# Mutating an antibody against an RNA polymerase alpha domain protein

The target is a DNA-directed RNA polymerase subunit alpha C-terminal domain-containing protein from Morganella morganii.

Target sequence: MARFEILTRGDSFPEILELGLSVRAANCLKQAGIVTTGLLLKETEVNLLRIPGIGSQILREIIESIKPFGLKLKKDSNSE

Starting antibody Fv, numbered sequentially along each chain: VH: QVQLVQSGAEVKKPGASVKVSCKASGYTFTSFSMNWVRQAPGQGLEWMGNISPKSGETNYNEKFKNRVTMTRDTSTSTVYMELSSLRSEDTAVYYCARDTGVNLNYWGQGTLVTVSS VL: DIVMTQSPDSLAVSLGERATINCKSSQSLYISEFNDYLLTWYQQKPGQPPKLLIYWASDQASGVPDRFSGSGSGTDFTLTISSLQAEDVAVYYCQNSLGLPLTFGGGTKVEIK

Folding the sequences together gives this model.
């Protein structure tokens, strides 16, 4: 997986396992093919909610897991 | 608890060098770049450069590139900033700050370096 | 280098009133991968290191009171303190978080009127 170059201040994103997600959240992402943090960050909240097993509680868990790293999901196109 | 603890204040003469340390604790040292930012008395903030603790790679502000060296010791979770050929205008508080990739979310307490003859 | 320009240099505001600080960047801070802006605000009280307030232009850092808000897009950004408190007397800095070198605005000193 290529590094997410725009935020490369000499380091890569944390590995998805470093996010501390619950087994359920991690399995939902894995089954959707979201196996790296870089892939996760390309998703919007709307897109994640469409993944089987990801409801509002797991979505909140995902959002909270990336906050300590200063990261957020991609904004929806209509978030303005 | 994330903590960045810096070495103590220094008094130096023009032409000397200073090496400031920043010891990190409470997080995975190799997961975040460390930045150095200085502030002359009564002045604003000036970015000096950063270092990747994982790889040791550095990026220096062009203003300092010939006088600054940043290193790290992963066994002690410590980064160092050395500034050579000191001048009176290098008198400042020097901060280390942890970089998330999008912000500097934890800062050391600062190290005053005074350069006077 | 991305030049960050803050205004005003100093601002006197009565307790409980709104303080507004502007920050302008010499180029857009937009990052398409996130559809957002990499603009950061810091607060610095006398004798203390800077403290992260706002990142991604509008996201509050942990522990930051709700009266602090950030807004803006492109090259024009604003920090608003909706109801100034005595403990908000500080210098506020905006920062380019998009690229190296990291660059800061000149600071805005906020005082009680």
């Amino acid at each position: 997986m290529a590094r997410f170059e725009i935020l490369t201040r000499g380091d890569s994103f944390p590995e998805i396992l470093e996010l501390g997600l619950s087994v359920r959240a991690a399995n939902c992402l894995k089954q959707a093919g979201i196996v790296t943090t870089g892939l996760l960050l390309k998703e919007t909240e709307v897109n994640l909610l469409r993944i089987p097993g990801i409801g509002s509680q797991i979505l909140r868990e995902i959002i909270e897991s990336i906050k300590p790293f200063g990261l957020k999901l991609k904004k929806d196109s209509n978030s303005e | 608890q994330v903590q960045l603890v810096q070495s103590g204040a220094e008094v130096k003469k023009p032409g000397a060098s200073v090496k400031v340390s920043c010891k990190a604790s409470g997080y995975t040292f190799t997961s975040f770049s460390m930045n150095w930012v200085r502030q002359a008395p009564g002045q604003g903030l000036e970015w000096m450069g950063n270092i990747s603790p994982k790889s040791g790679e550095t990026n220096y502000n062009e203003k300092f590139k010939n006088r600054v060296t940043m290193t790290r010791d992963t066994s002690t979770s410590t980064v160092y900033m050395e500034l050579s050929s000191l001048r009176s205008e290098d008198t400042a508080v020097y901060y280390c700050a942890r970089d998330t990739g999008v912000n500097l979310n934890y800062w050391g307490q600062g190290t005053l370096v005074t350069v006077s003859s | 280098d991305i030049v960050m320009t803050q205004s005003p240099d100093s601002l006197a505001v009565s307790l409980g009133e709104r303080a507004t600080i502007n920050c302008k960047s010499s180029q857009s801070l937009y990052i398409s991968e996130f559809n957002d802006y990499l603009l950061t605000w810091y607060q610095q009280k006398p004798g203390q290191p800077p403290k992260l307030l706002i990142y991604w232009a509008s996201d509050q850092a942990s522990g930051v009171p709700d009266r602090f808000s950030g807004s803006g897009s492109g090259t024009d950004f604003t920090l608003t303190i909706s109801s100034l408190q005595a403990e908000d007397v500080a210098v506020y800095y905006c920062q380019n978080s998009l690229g190296l070198p990291l660059t800061f605005g000149g600071g805005t000193k906020v005082e009680i009127k």

Every structure and outcome here is a computer prediction, untested by experiment.

## Heavy-chain D99I and light-chain F34N

What happens with D99I and F34N together? The pair is predicted to weaken binding, so the starting design remains the current lead. Heavy-chain D99, in CDR-H3, forms a salt bridge with target R9, while light-chain F34, in CDR-L1, rests against target F4, L7, L41 and K72. The mutant has no reliable pose. Losing either the charge or the hydrophobic cover could be responsible.

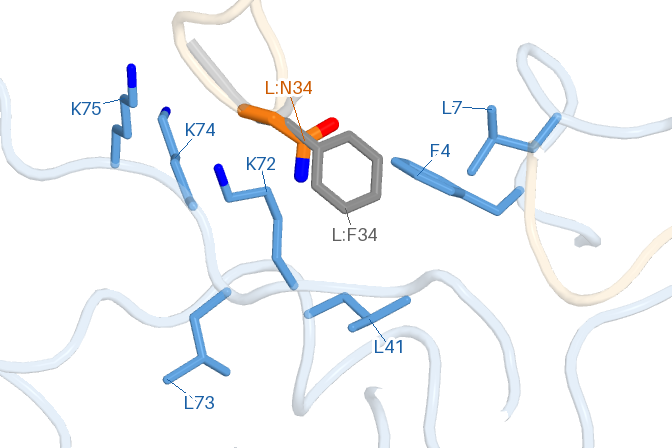
Light-chain F34N overlaid on the earlier pose near target F4, L7 and L41, with the old side chain gray, the new one orange and target residues blue. Only one of the repeated predictions is pictured each time, with dashes for its possible hydrogen bonds; some don't hold up in repeat predictions, and the text doesn't count them.

## Light-chain S97K

Does lysine suit this CDR-L3 position? S97K is predicted to leave binding about the same and is not kept. The serine's backbone hydrogen-bonds to target R9, whereas lysine only grazes target I6. The antibody shifts, losing its heavy-chain bonds to R9 while light-chain L98 and L100 reach target R3 and I6, respectively. These changes may cancel out.

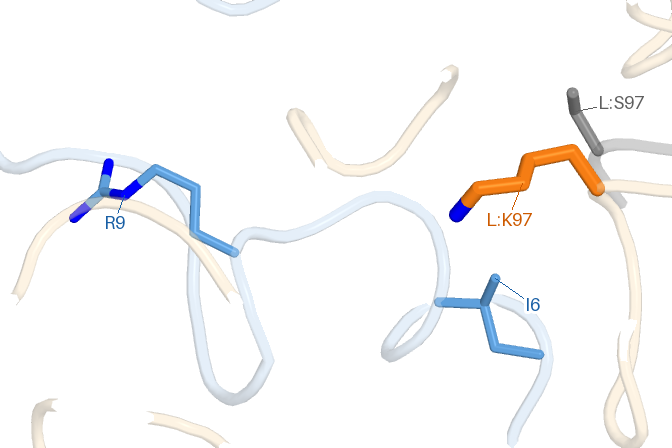
Light-chain S97K with target I6 and R9.

## Heavy-chain S55V and light-chain F34Y

How do S55V and F34Y fare? Predicted binding hardly changes, and the current lead stays. Heavy-chain 55, in CDR-H2, goes from brushing target G10 to making no lasting contact. In a shifted pose, light-chain Y34 leaves target F4 and L7, lies along K72 to K74 and hydrogen-bonds to the L41 backbone, apparently an even trade.

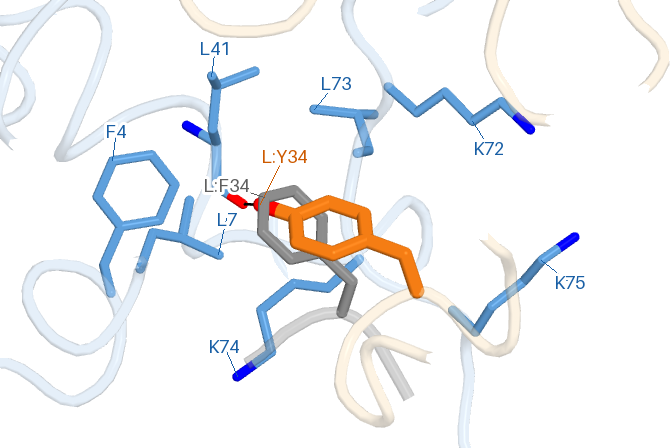
Light-chain F34Y among target F4, L7, L41 and K72 to K75.

## Heavy-chain V102I and light-chain W56D

What about V102I with W56D? This design is predicted to impair binding and is dropped. Heavy-chain V102 sits against target L7 and G70. Light-chain W56, in CDR-L2, leans on target K72 and hydrogen-bonds to the G70 backbone. The mutant cannot be placed with confidence. Aspartate lacks tryptophan's broad ring and hydrogen-bond donor, a plausible cause, though the larger isoleucine might also crowd the site.

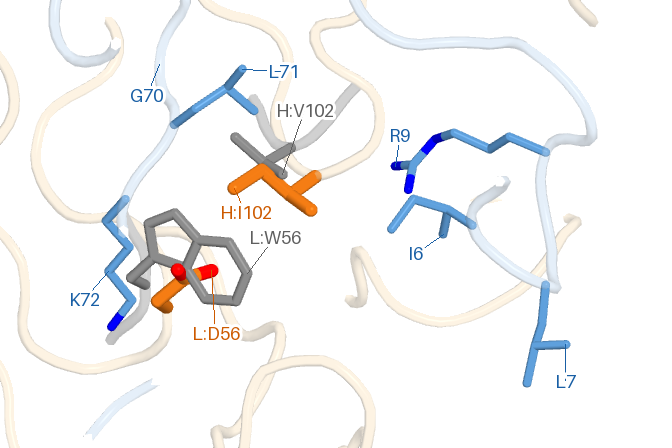
Heavy-chain V102I and light-chain W56D near target L7, G70 and K72.

## Light-chain F34I

What does isoleucine do here? F34I has little effect on predicted binding and is set aside. It retains phenylalanine's contacts with target F4, L41 and K72 and the backbone bond to K75, exchanging L7 for L73 and K74. As the pose moves, heavy-chain D99 and G101 switch from target R9 to R3. An aromatic ring seems dispensable at this position.

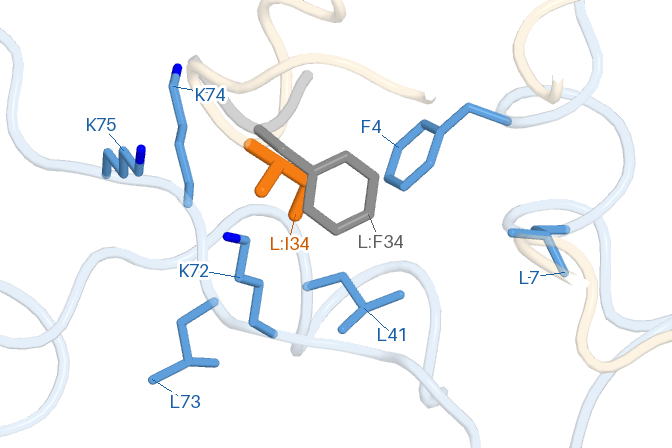
Light-chain F34I beside target F4, L41 and K72 to K75.

## Heavy-chain G101P

How does proline fare in CDR-H3? G101P is predicted to strengthen binding, making this design the current lead. Glycine offers a backbone hydrogen bond to target R9, while proline nestles against target F13, F69 and L71. Covering these hydrophobic side chains probably outweighs the lost bond, and the ring may also stiffen the loop.

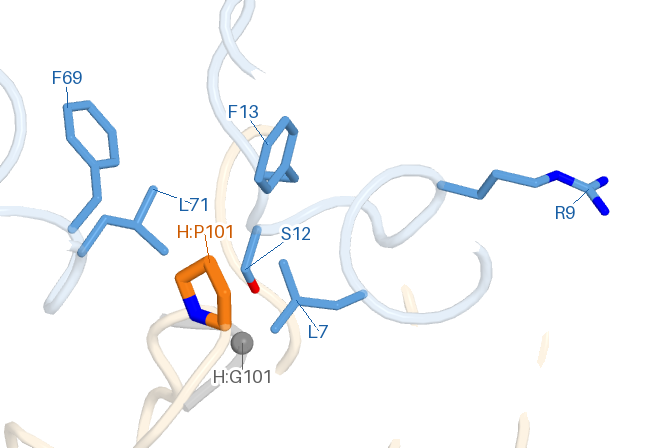
Heavy-chain G101P with target R9, F13, F69 and L71.

## Heavy-chain S31N and light-chain D59Y

Do S31N and D59Y make a difference? Predicted binding holds roughly level, and neither is kept. Heavy-chain N31, in CDR-H1, only skims target S12 and E18, as serine does, along with D11. In CDR-L2, light-chain Y59 gives up aspartate's salt bridge to target K72 without a steady replacement, suggesting that this bridge is not essential.

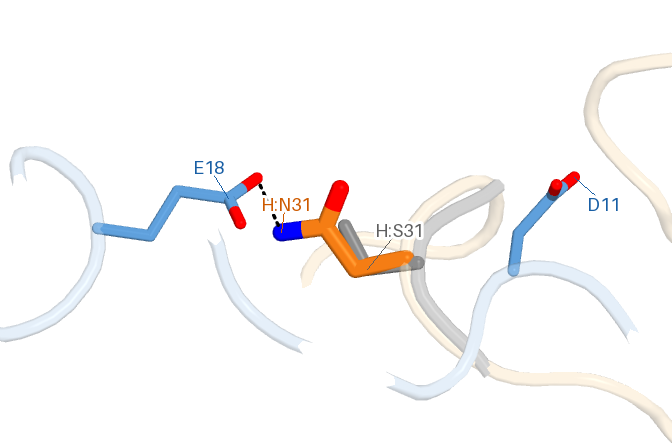
Heavy-chain S31N near target D11 and E18.

## Heavy-chain K54G and T100V

Where do K54G and T100V take the design? They are predicted to impair binding and are discarded. Removing the CDR-H2 lysine ends a faint contact with target D11. Valine meets target F69 as threonine does, but neighboring heavy-chain P101 loses F69, and light-chain F34 loses target K72 and its backbone bond to K75. These indirect losses may explain the result, though either mutation could cause them.

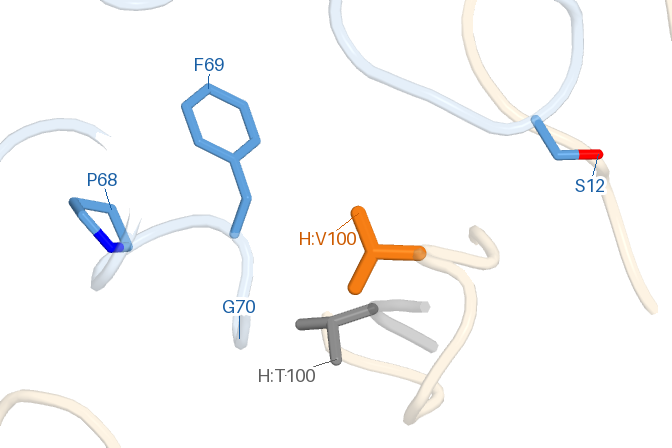
Heavy-chain T100V beside target P68, F69 and G70.

## Heavy-chain P101N and light-chain D59N

What comes of asparagine at both positions? Binding is predicted to weaken, so the current lead stands. In a shifted pose, heavy-chain N101 hydrogen-bonds to target R9 and S12 instead of covering F13, F69 and L71. Light-chain N59 keeps only a glancing contact with target K72. Since the D59Y design tolerates losing that salt bridge, removing proline is the likelier cause.

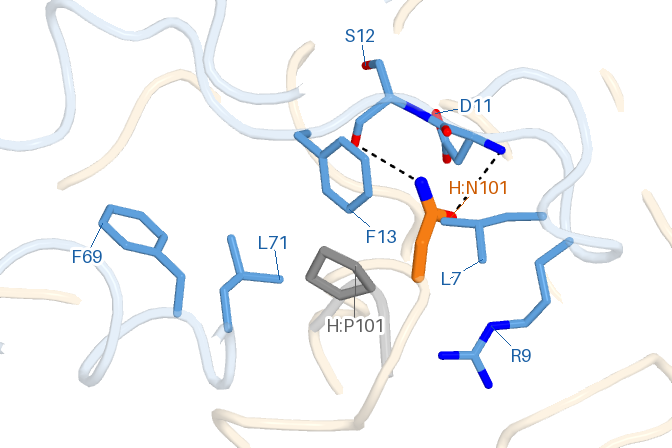
Heavy-chain P101N with target R9, S12, F13, F69 and L71.

## Heavy-chain S31R and N105D

How does the antibody respond to S31R and N105D? Together they are predicted to improve binding, and both enter the current lead. Where serine hardly reaches the target, arginine forms a salt bridge with E18 and hydrogen bonds with S12 and F13. Heavy-chain 105, in CDR-H3, just grazes target P68 before and after. Arginine's length and charge look like the source of the gain, although it is not tested alone.

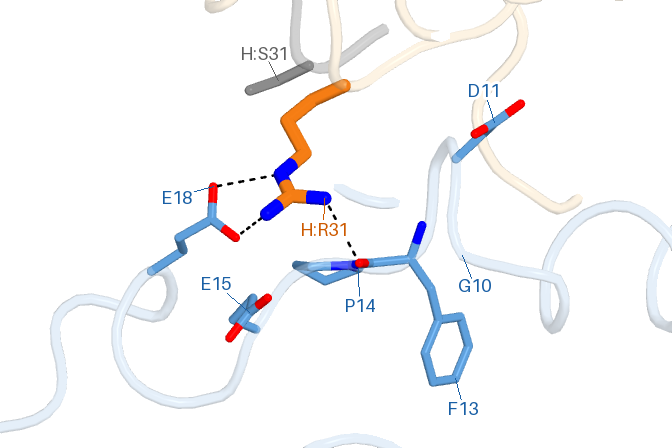
Heavy-chain S31R near target F13, P14 and E18.

## Light-chain N35W and S97K

What if N35W accompanies S97K? The combination is predicted to strengthen binding and becomes the current lead. In CDR-L1, tryptophan gives up asparagine's hydrogen bond to the target K75 backbone but lies across K74, K75 and S77, where long lysine side chains can support a flat ring. Light-chain K97 has no steady contact, losing serine's backbone bond, by now to target R3. Heavy-chain R31 exchanges its salt bridge for a bond to the target E18 backbone. S97K is neutral in the starting design, which points tentatively to tryptophan.

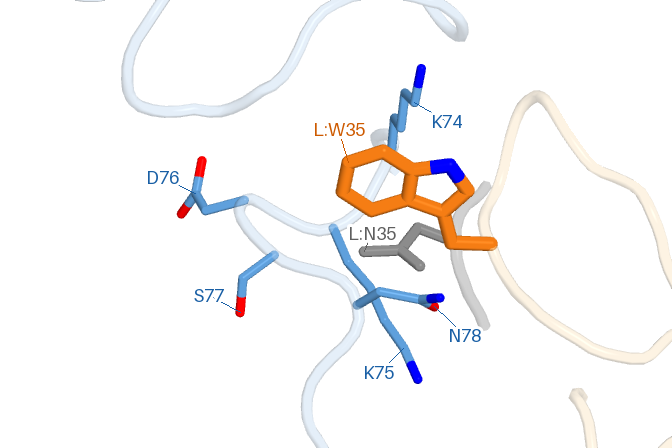
Light-chain N35W along target K74 to N78.

## Light-chain I31S

What is the effect of serine at this CDR-L1 position? I31S is predicted to impair binding and is left behind. Isoleucine rests on target F4, while the small, polar serine finds no stable partner. The pose shifts, and light-chain S28 and Y30 lose their backbone bonds to target R3. Isoleucine's hydrophobic contact probably helps seat the loop.

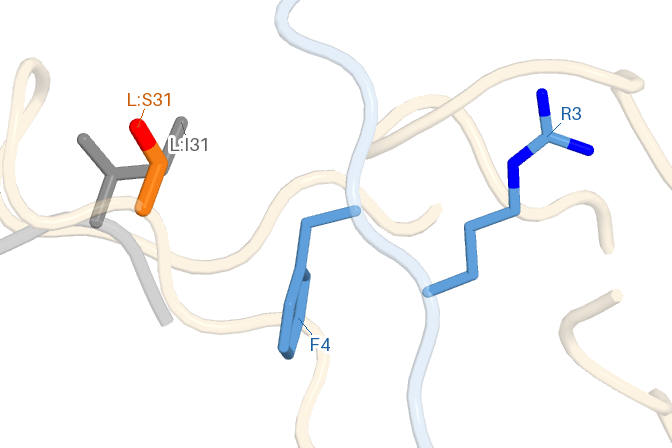
Light-chain I31S beside target R3 and F4.

## Light-chain Y30L and E33A

And Y30L with E33A, both in CDR-L1? The model predicts that they weaken binding, so neither is carried forward. Leucine lacks tyrosine's backbone bond to target R3. Alanine still touches target F4 but no longer reaches K42, whose positive charge suits glutamate. Light-chain W35 also leaves target K74 and K75, suggesting that one or both mutations unsettle the loop.

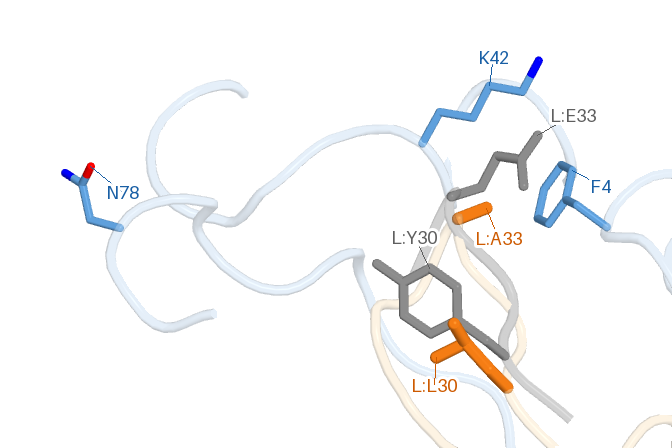
Light-chain Y30L and E33A with target F4, K42 and N78.

## Heavy-chain F32M and light-chain W35Q

What follows from F32M and W35Q? Binding is predicted to stay much the same, leaving the current lead in place. In CDR-H1, methionine keeps phenylalanine's contact with target F69 and adds S12. Light-chain Q35 holds target K75 but lets go of K74 and S77. Either the changes offset each other or tryptophan's extra coverage matters less than it appears to.

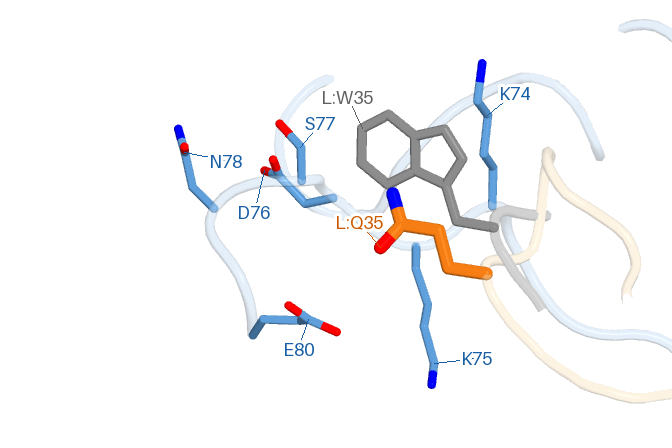
Light-chain W35Q along target K74 to N78.

## Light-chain F34I

What does F34I do in the current lead? Here it is predicted to improve binding, and it is kept. Isoleucine stays against target F4 and L41 but drops phenylalanine's contacts with L7 and K72. Light-chain D36 also loses packing with target K72 and K75, though it forms salt bridges to both. These contacts do not explain the gain. Since F34I is neutral in the starting design, its value seems to depend on the other mutations.

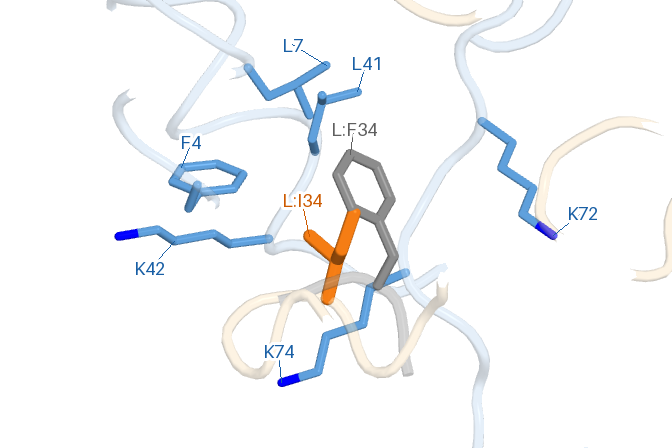
Light-chain F34I near target F4, L7, L41 and K72.

## What this target wants from a binder

The best design carries heavy-chain S31R, G101P and N105D with light-chain F34I, N35W and S97K. Its interface is modelled confidently, and it is predicted to bind far better than the starting antibody.

Its sequence: VH: QVQLVQSGAEVKKPGASVKVSCKASGYTFTRFSMNWVRQAPGQGLEWMGNISPKSGETNYNEKFKNRVTMTRDTSTSTVYMELSSLRSEDTAVYYCARDTPVNLDYWGQGTLVTVSS VL: DIVMTQSPDSLAVSLGERATINCKSSQSLYISEIWDYLLTWYQQKPGQPPKLLIYWASDQASGVPDRFSGSGSGTDFTLTISSLQAEDVAVYYCQNKLGLPLTFGGGTKVEIK

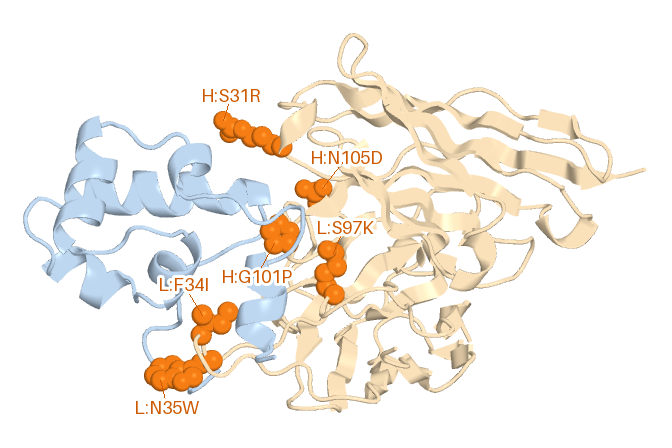
The whole final complex, with the target pale blue, the antibody pale orange and side chains that differ from the start as orange spheres.

The predictions favor nonpolar contact in two areas. Around target F13, F69 and L71, heavy-chain 101 does best as proline, flanked by T100 and V102, with phenylalanine or perhaps methionine at 32. Around target F4, L7 and L41, they favor hydrophobic side chains at light-chain 31 and 34, with isoleucine at both in the best design.

Nearby, the favored designs have a long arginine at heavy-chain 31 reaching target E18, and D99 hydrogen-bonding to target S12. On the light chain, they keep Y30 at target R3 and acidic E33 and D36 facing target lysines. W56 spans target G70 and K72, and W35 lies along K74, though glutamine may serve there too.

The predictions argue against serine at light-chain 31. With less certainty, because the mutations come in pairs, they also disfavor small polar residues at heavy-chain 101 and light-chain 34 and 56, and replacing heavy-chain D99 or T100 with purely hydrophobic ones.